# Shaping a minibinder for an S-type pyocin domain-containing protein

This site asks a binder to cover greasy side chains while accommodating the charged and polar groups around them. On the target, an S-type pyocin domain-containing protein from Bacteroidota, a helix bearing I138, L141 and L142 is flanked by acidic residues and followed by a terminal tyrosine, Y145. Nearby lie the target's aromatic F53, W109 and Y130 and its polar Q58.

Target sequence: MGDILESGLVKGKFSGRSFDPSKAGGPIQRLDWKSVKIEQRGIEIVKKHLSRFGKSSQNEKAVKRLEDILTGKTNITDYDKRFYTHELREYERYQALGIPDNVNDSKTWENAHSATLEDYQIHETKTPVYHPDTEPTIDDLLNEY

Starting binder: MKKEVYELFKEELKEALKKAKKDGRYGSSKELKEVFRKIRKYARENGLDPRKELKELLKEVMK

Here is the predicted structure of the unmutated complex.
Amino acid sequence: MGDILESGLVKGKFSGRSFDPSKAGGPIQRLDWKSVKIEQRGIEIVKKHLSRFGKSSQNEKAVKRLEDILTGKTNITDYDKRFYTHELREYERYQALGIPDNVNDSKTWENAHSATLEDYQIHETKTPVYHPDTEPTIDDLLNEY
Amino acid sequence: MKKEVYELFKEELKEALKKAKKDGRYGSSKELKEVFRKIRKYARENGLDPRKELKELLKEVMK
């Protein structure tokens, strides 16, 4: 099924990213992020998945938004829906690949991330996954590195 | 900082930030880590304050 161009890579039809579909944790599906409901269990999974990537002020802020949405402190946006569904689906792909929760492998991420964008028909520039309020400050960046 | 080096670091930093922002990997970006390391190293070798120099470059790129 896949259009294997070179070295087993294909270019994502929606994302434009190159990835190896045989290493993405399963076939591309046709999913929809718009009807999602944020739940405590889902937030716990998102936090677990994100922890493999290390400290990130942007991810911390994005998770804080999910928690505030759950407790009614802020309103859900399309950014939050895309972020939440993306991280949950990406984690499912990691599980299908048998990757332990504490492993950070960039090739795995490139393949799973790209396939997840395709699952939801997302182009990251046109339909950003991160809410603008999650952007790190200069001080955040200086402290993280 | 010499003009040529400043422009090189500015461009590298801009590209690394763009990638990290797109990927949502500000805190674990290998590209950002390497560019920060290069800038800090240059600053130390040239008697400049590494944090100050990096902060000024970030201000320019992120404005």

The 63-residue binder meets this surface with three helices and the loop joining the first two. All structures and outcomes here come from prediction and interface scoring, not from measurement. Each variant adds binder edits to the running best, initially the starting design, and is compared with it.

## R25M + G27A + K59E

Q: What does R25M + G27A + K59E do?

A: It is predicted to leave binding about unchanged. In the binder's loop, M25 rests on target W109 as arginine did. A27 reaches target S56 and gains a backbone hydrogen bond to target Y145, but binder S29 loses its own. On helix 3, E59 still touches target I138 despite the charge reversal. The starting design stays.

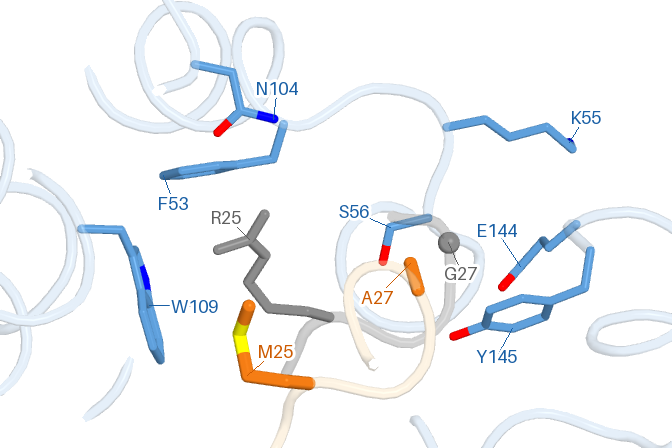
R25M and G27A near target S56, W109 and Y145, with old side chains gray, new ones orange and target residues blue. Dashes in these pictures mark polar contacts in a single prediction; a bond that most other predictions lack is treated as absent in the text.

## K21I + S29A + L32V

Q: How does K21I + S29A + L32V fare?

A: It is level by the score and is not kept. On helix 1, I21 trades a salt bridge with target E135 for contact with target P136 and a backbone hydrogen bond to target Q58. A29 loses its bond to target Y145, which V32 still touches. Gains and losses may cancel.

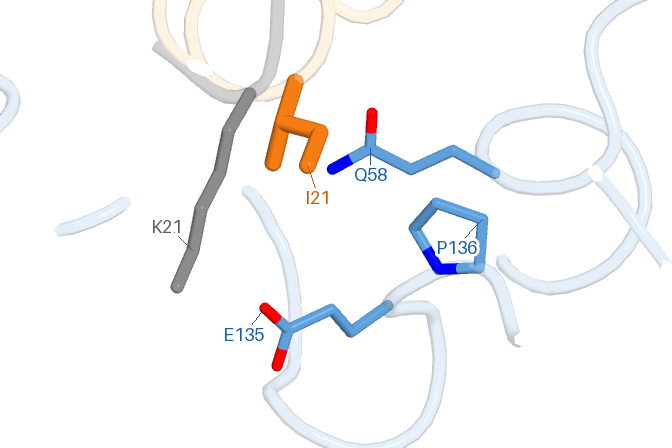
K21I beside target Q58, E135 and P136.

## S29V + L32V + M62Y

Q: What comes of S29V + L32V + M62Y?

A: No real change in binding is expected. Near the binder's end, Y62 keeps methionine's contacts with target I138 and L141 and adds hydrogen bonds to target E135 and the P136 backbone. V29 gives up the bond to target Y145, perhaps offsetting this, while V32 keeps its contact there. The edits are dropped.

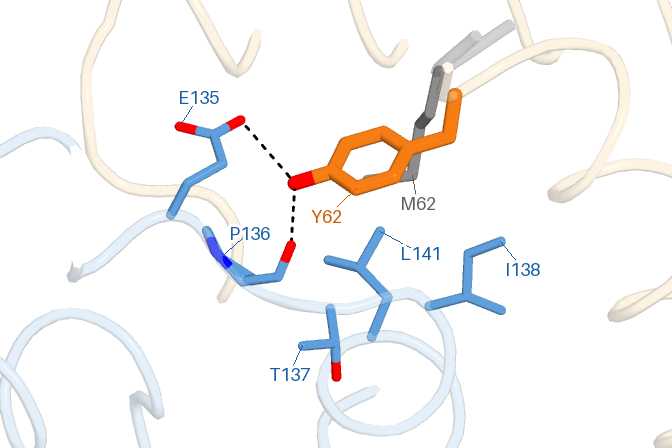
M62Y among target E135, P136, I138 and L141.

## R25D + G27A + S28H

Q: What happens with R25D + G27A + S28H?

A: It is predicted to improve binding and becomes the running best. The pose shifts. H28 replaces serine's backbone bond to target Y145 with a seat against target F53 and W109, hydrogen bonding to the latter. D25 leaves target W109 for Y130, though it nears the like-charged target E124. The backbones of binder G24, Y26 and A27 now bond to target Q58.

This reseated loop plausibly outweighs the lost salt bridge between binder D23 and target R17, but no single edit can take the credit.

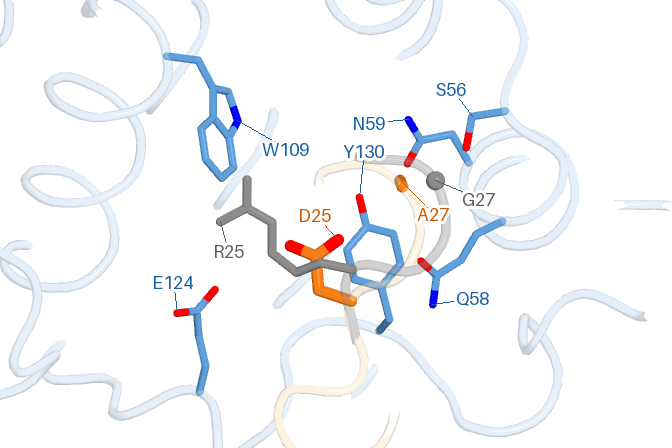
R25D and G27A near target Q58, W109, E124 and Y130, with the old binder laid onto the new pose.

## K30R + R40A + K55R

Q: Where does K30R + R40A + K55R lead?

A: Predicted binding holds steady, so the running best stands. On helix 2, R30 preserves the salt bridge with target E110, while A40 cannot make arginine's hydrogen bonds to the target backbone at L142 and Y145. On helix 3, R55 adds a salt bridge with target D139, which may compensate.

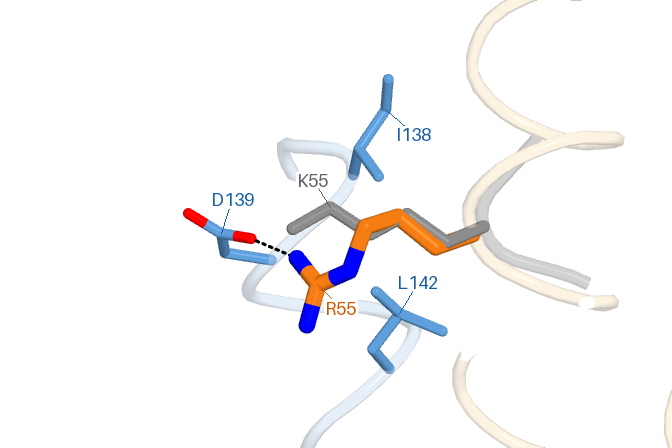
K55R beside target I138, D139 and L142.

## L17V + Y26F

Q: What is the effect of L17V + Y26F?

A: The variant is superior by the score, and both edits carry forward. Binder L17 only grazed target L141, and V17 makes no lasting contact. F26 stays against target E135 and P136 and keeps its backbone bond to target Q58, but loses tyrosine's bonds to target E135 and Y145. Shedding a hydroxyl can make a ring cheaper to bury, though the contacts themselves do not explain the gain.

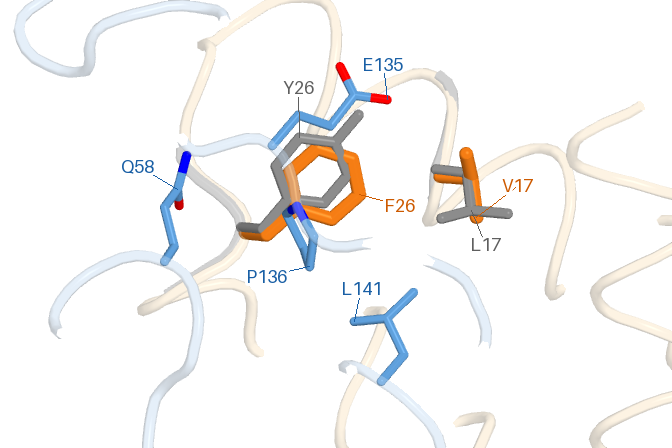
Y26F and L17V with target Q58, E135, P136 and L141.

## D23R + H28Y + K59M

Q: How does D23R + H28Y + K59M compare?

A: It is predicted to bind about as well and is not adopted. Y28 lies against target F53 and W109 like histidine, but hydrogen bonds to target N59 instead of W109, suggesting that either ring fits. R23 reaches target E124 while approaching the positive target R17. M59 keeps lysine's contact with target I138.

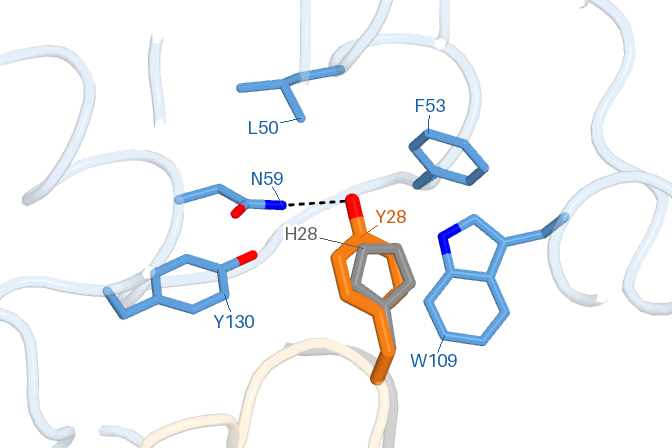
H28Y among target F53, N59 and W109.

## G24M + D25Q + K33W

Q: What follows from G24M + D25Q + K33W?

A: It is expected to hurt binding greatly and is discarded. M24 touches target P128 and Y130 but loses glycine's backbone bond to target Q58. Q25 bonds to target H113 and E124, and W33 retains contact with target Y145. Binder K22 and K30 lose their respective target partners, T125 and E110. Glycine permits backbone angles that other residues resist, so replacing it may distort the loop.

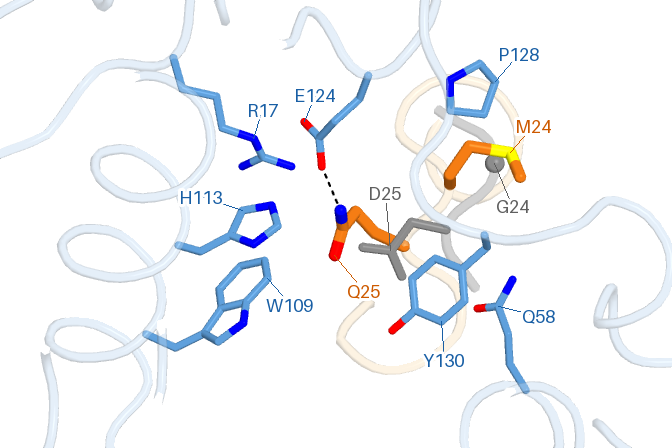
D25Q and G24M near target Q58, H113, E124, P128 and Y130.

## K21Q + A27Q + R51W

Q: How does K21Q + A27Q + R51W turn out?

A: It is far inferior by the score and is set aside. Q21 reduces the salt bridge with target E135 to a neutral hydrogen bond. Q27 turns to target F53 and S56, losing the backbone bond to target Q58, and binder H28 loses its bond to target W109. On helix 3, W51 still touches target L142 but lacks arginine's hydrogen bonds to that residue's backbone and to target N143. Several weakened polar links may add up.

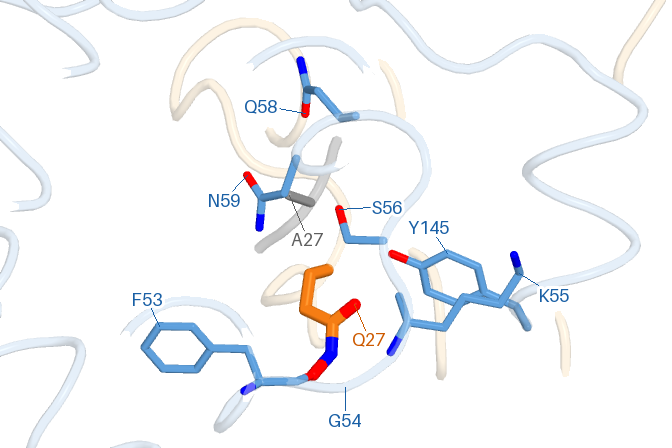
A27Q near target F53, S56 and Q58.

## F26Y + A27E + L54E

Q: What does F26Y + A27E + L54E bring?

A: It is predicted to impair binding severely and is not retained. The pose shifts, and binder positions 24, 26 and 27 lose their backbone bonds to target Q58. Y26 lies against target P136 and L141, while E27 bonds to target S57 but approaches the negative target E144. E54 nearly loses leucine's contact with target L142. Tyrosine at 26 suited the reseated loop earlier, so the glutamates are likelier causes.

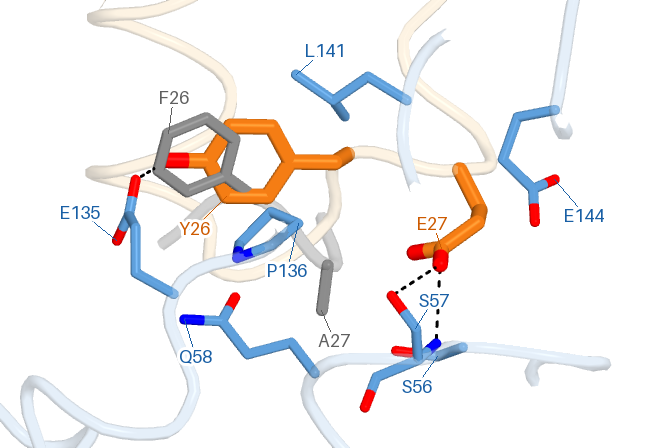
F26Y and A27E near target S57, Q58, P136, L141 and E144.

## K22A + R40W + L58K

Q: What results from K22A + R40W + L58K?

A: It is predicted to bind much worse, so the running best remains. A22 hardly reaches target T125, and W40 touches target Y145 without arginine's hydrogen bond. On helix 3, K58 keeps leucine's contacts with target I138, L141 and L142 and bonds to the L141 backbone. That bond probably cannot repay the cost of placing a charge among hydrophobic side chains.

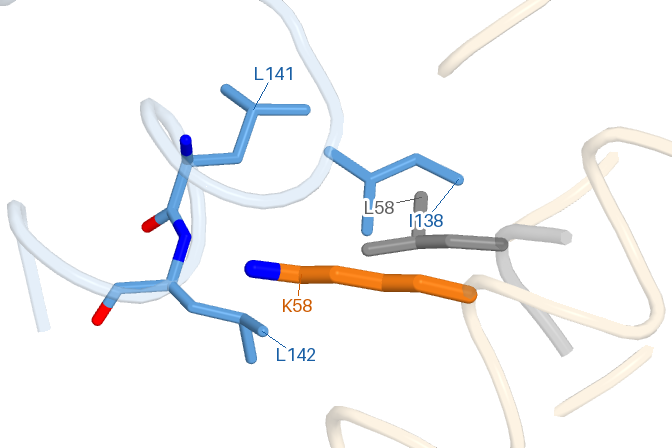
L58K against target I138, L141 and L142.

## K22Y + L32Y + L58K

Q: What about K22Y + L32Y + L58K?

A: It is expected to hurt binding badly and is dropped. The complex cannot be modelled reliably, so its contacts are unknown. Beforehand, binder K22 touched target T125, L32 had no lasting partner, and L58 covered the target's hydrophobic helix. A second large decline with L58K casts suspicion on that edit, although the bulky tyrosines could contribute.

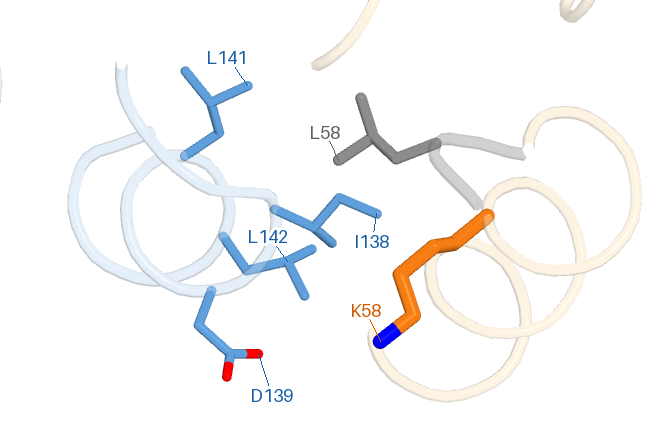
L58K near target I138, L141 and L142, with the variant laid onto the earlier design's pose.

## L54I + K55Q + M62H

Q: How does L54I + K55Q + M62H perform?

A: It is inferior by the score and is not kept. I54 and Q55 still touch target L142. H62 keeps target I138 but loses methionine's contact with target L141, and binder F36 loses that contact too. Thinner hydrophobic cover is a plausible cause.

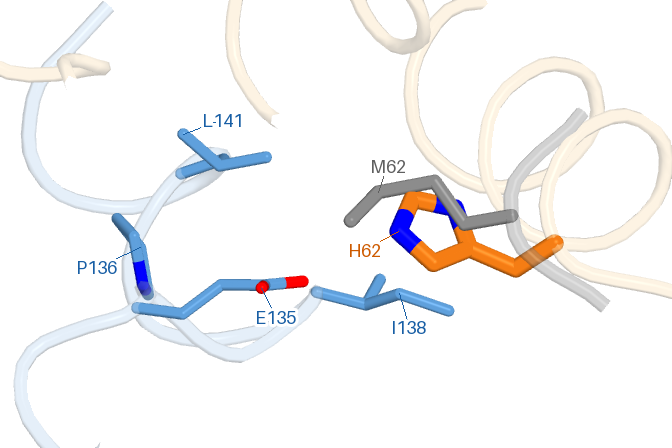
M62H beside target I138 and L141.

## K18D + D25E + H28Q

Q: What does K18D + D25E + H28Q change?

A: It is predicted to impair binding, leaving the running best in place. Binder position 18 has no stable contact before or after. E25 gains a salt bridge with target R17 but remains near the acidic target E124. Q28 touches target F53 and W109 without histidine's ring or its hydrogen bond, a loss that may outweigh the new bridge.

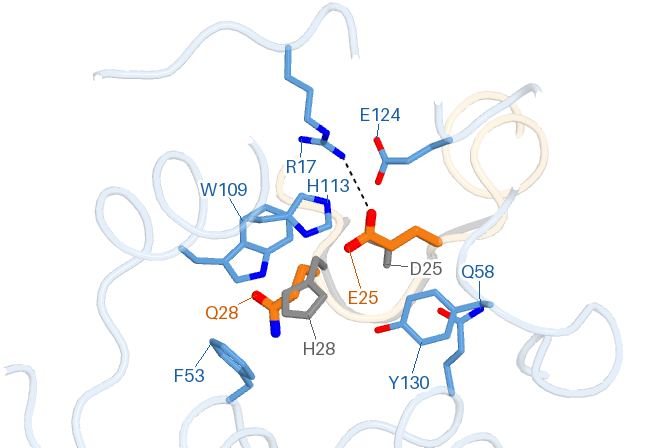
D25E and H28Q near target R17, F53, W109 and E124.

## K21R + D23L + K55R

Q: What is the outcome of K21R + D23L + K55R?

A: It is expected to help binding, and all three edits are kept. R21 preserves the salt bridge with target E135 and also lies against that residue. L23 rests on target E124, which aspartate only brushed, removing a negative charge near an acid. R55 bridges to target D139 while still touching target L142. All suit this acidic surface, though K55R brought no net gain in different company earlier.

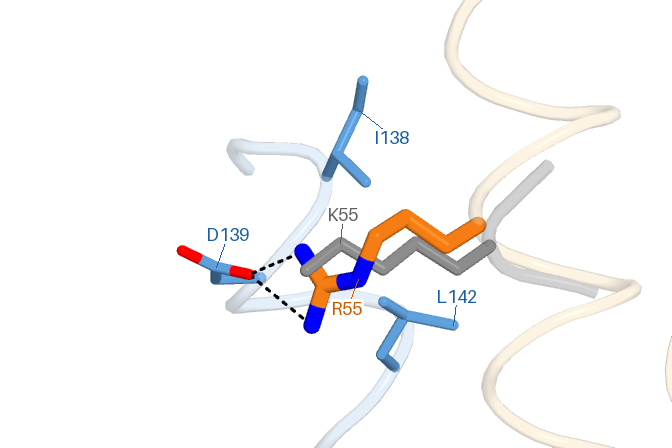
K55R with target I138, D139 and L142.

## K30P + K59E + M62F

Q: How does K30P + K59E + M62F do?

A: Predicted binding stays about level, and the edits are not adopted. P30 forfeits the salt bridge with target E110, and binder L58 loses contact with target L141. E59 touches target I138, and F62 covers both I138 and L141. Either that cover compensates or the bridge matters little.

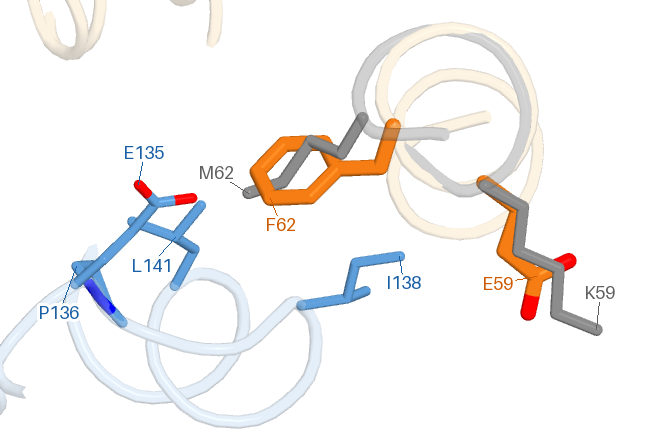
M62F and K59E near target I138 and L141.

## What this target wants

The overall best design carries L17V + K21R + D23L + R25D + Y26F + G27A + S28H + K55R. It is predicted to bind far better than the start, with a confidently modelled interface.

Final binder: MKKEVYELFKEELKEAVKKARKLGDFAHSKELKEVFRKIRKYARENGLDPRKELRELLKEVMK

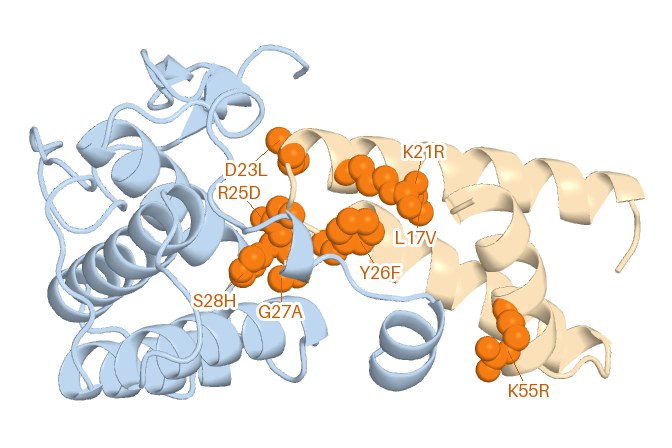
The final complex, with the target pale blue, the binder pale orange and side chains that differ from the start as orange spheres.

Because the edits come in groups, preferences at single positions are inferences. The predictions favor a binder loop whose backbone bonds to target Q58, with glycine at 24 and a small alanine at 27. They favor phenylalanine at 26 against target P136, and a hydrogen-bonding ring at 28 against target F53 and W109.

They also favor hydrophobic binder residues at 36, 54, 58 and 62 over target I138, L141, L142 and Y145. Around this patch, binder arginines at 21 and 55 pair with target E135 and D139, and R51 bonds to target N143. Binder position 59 tolerates varied side chains.

The changes to avoid, by these predictions, are a charge at binder positions 54 or 58, a long side chain at 24 or 27, and loss of the ring at 28.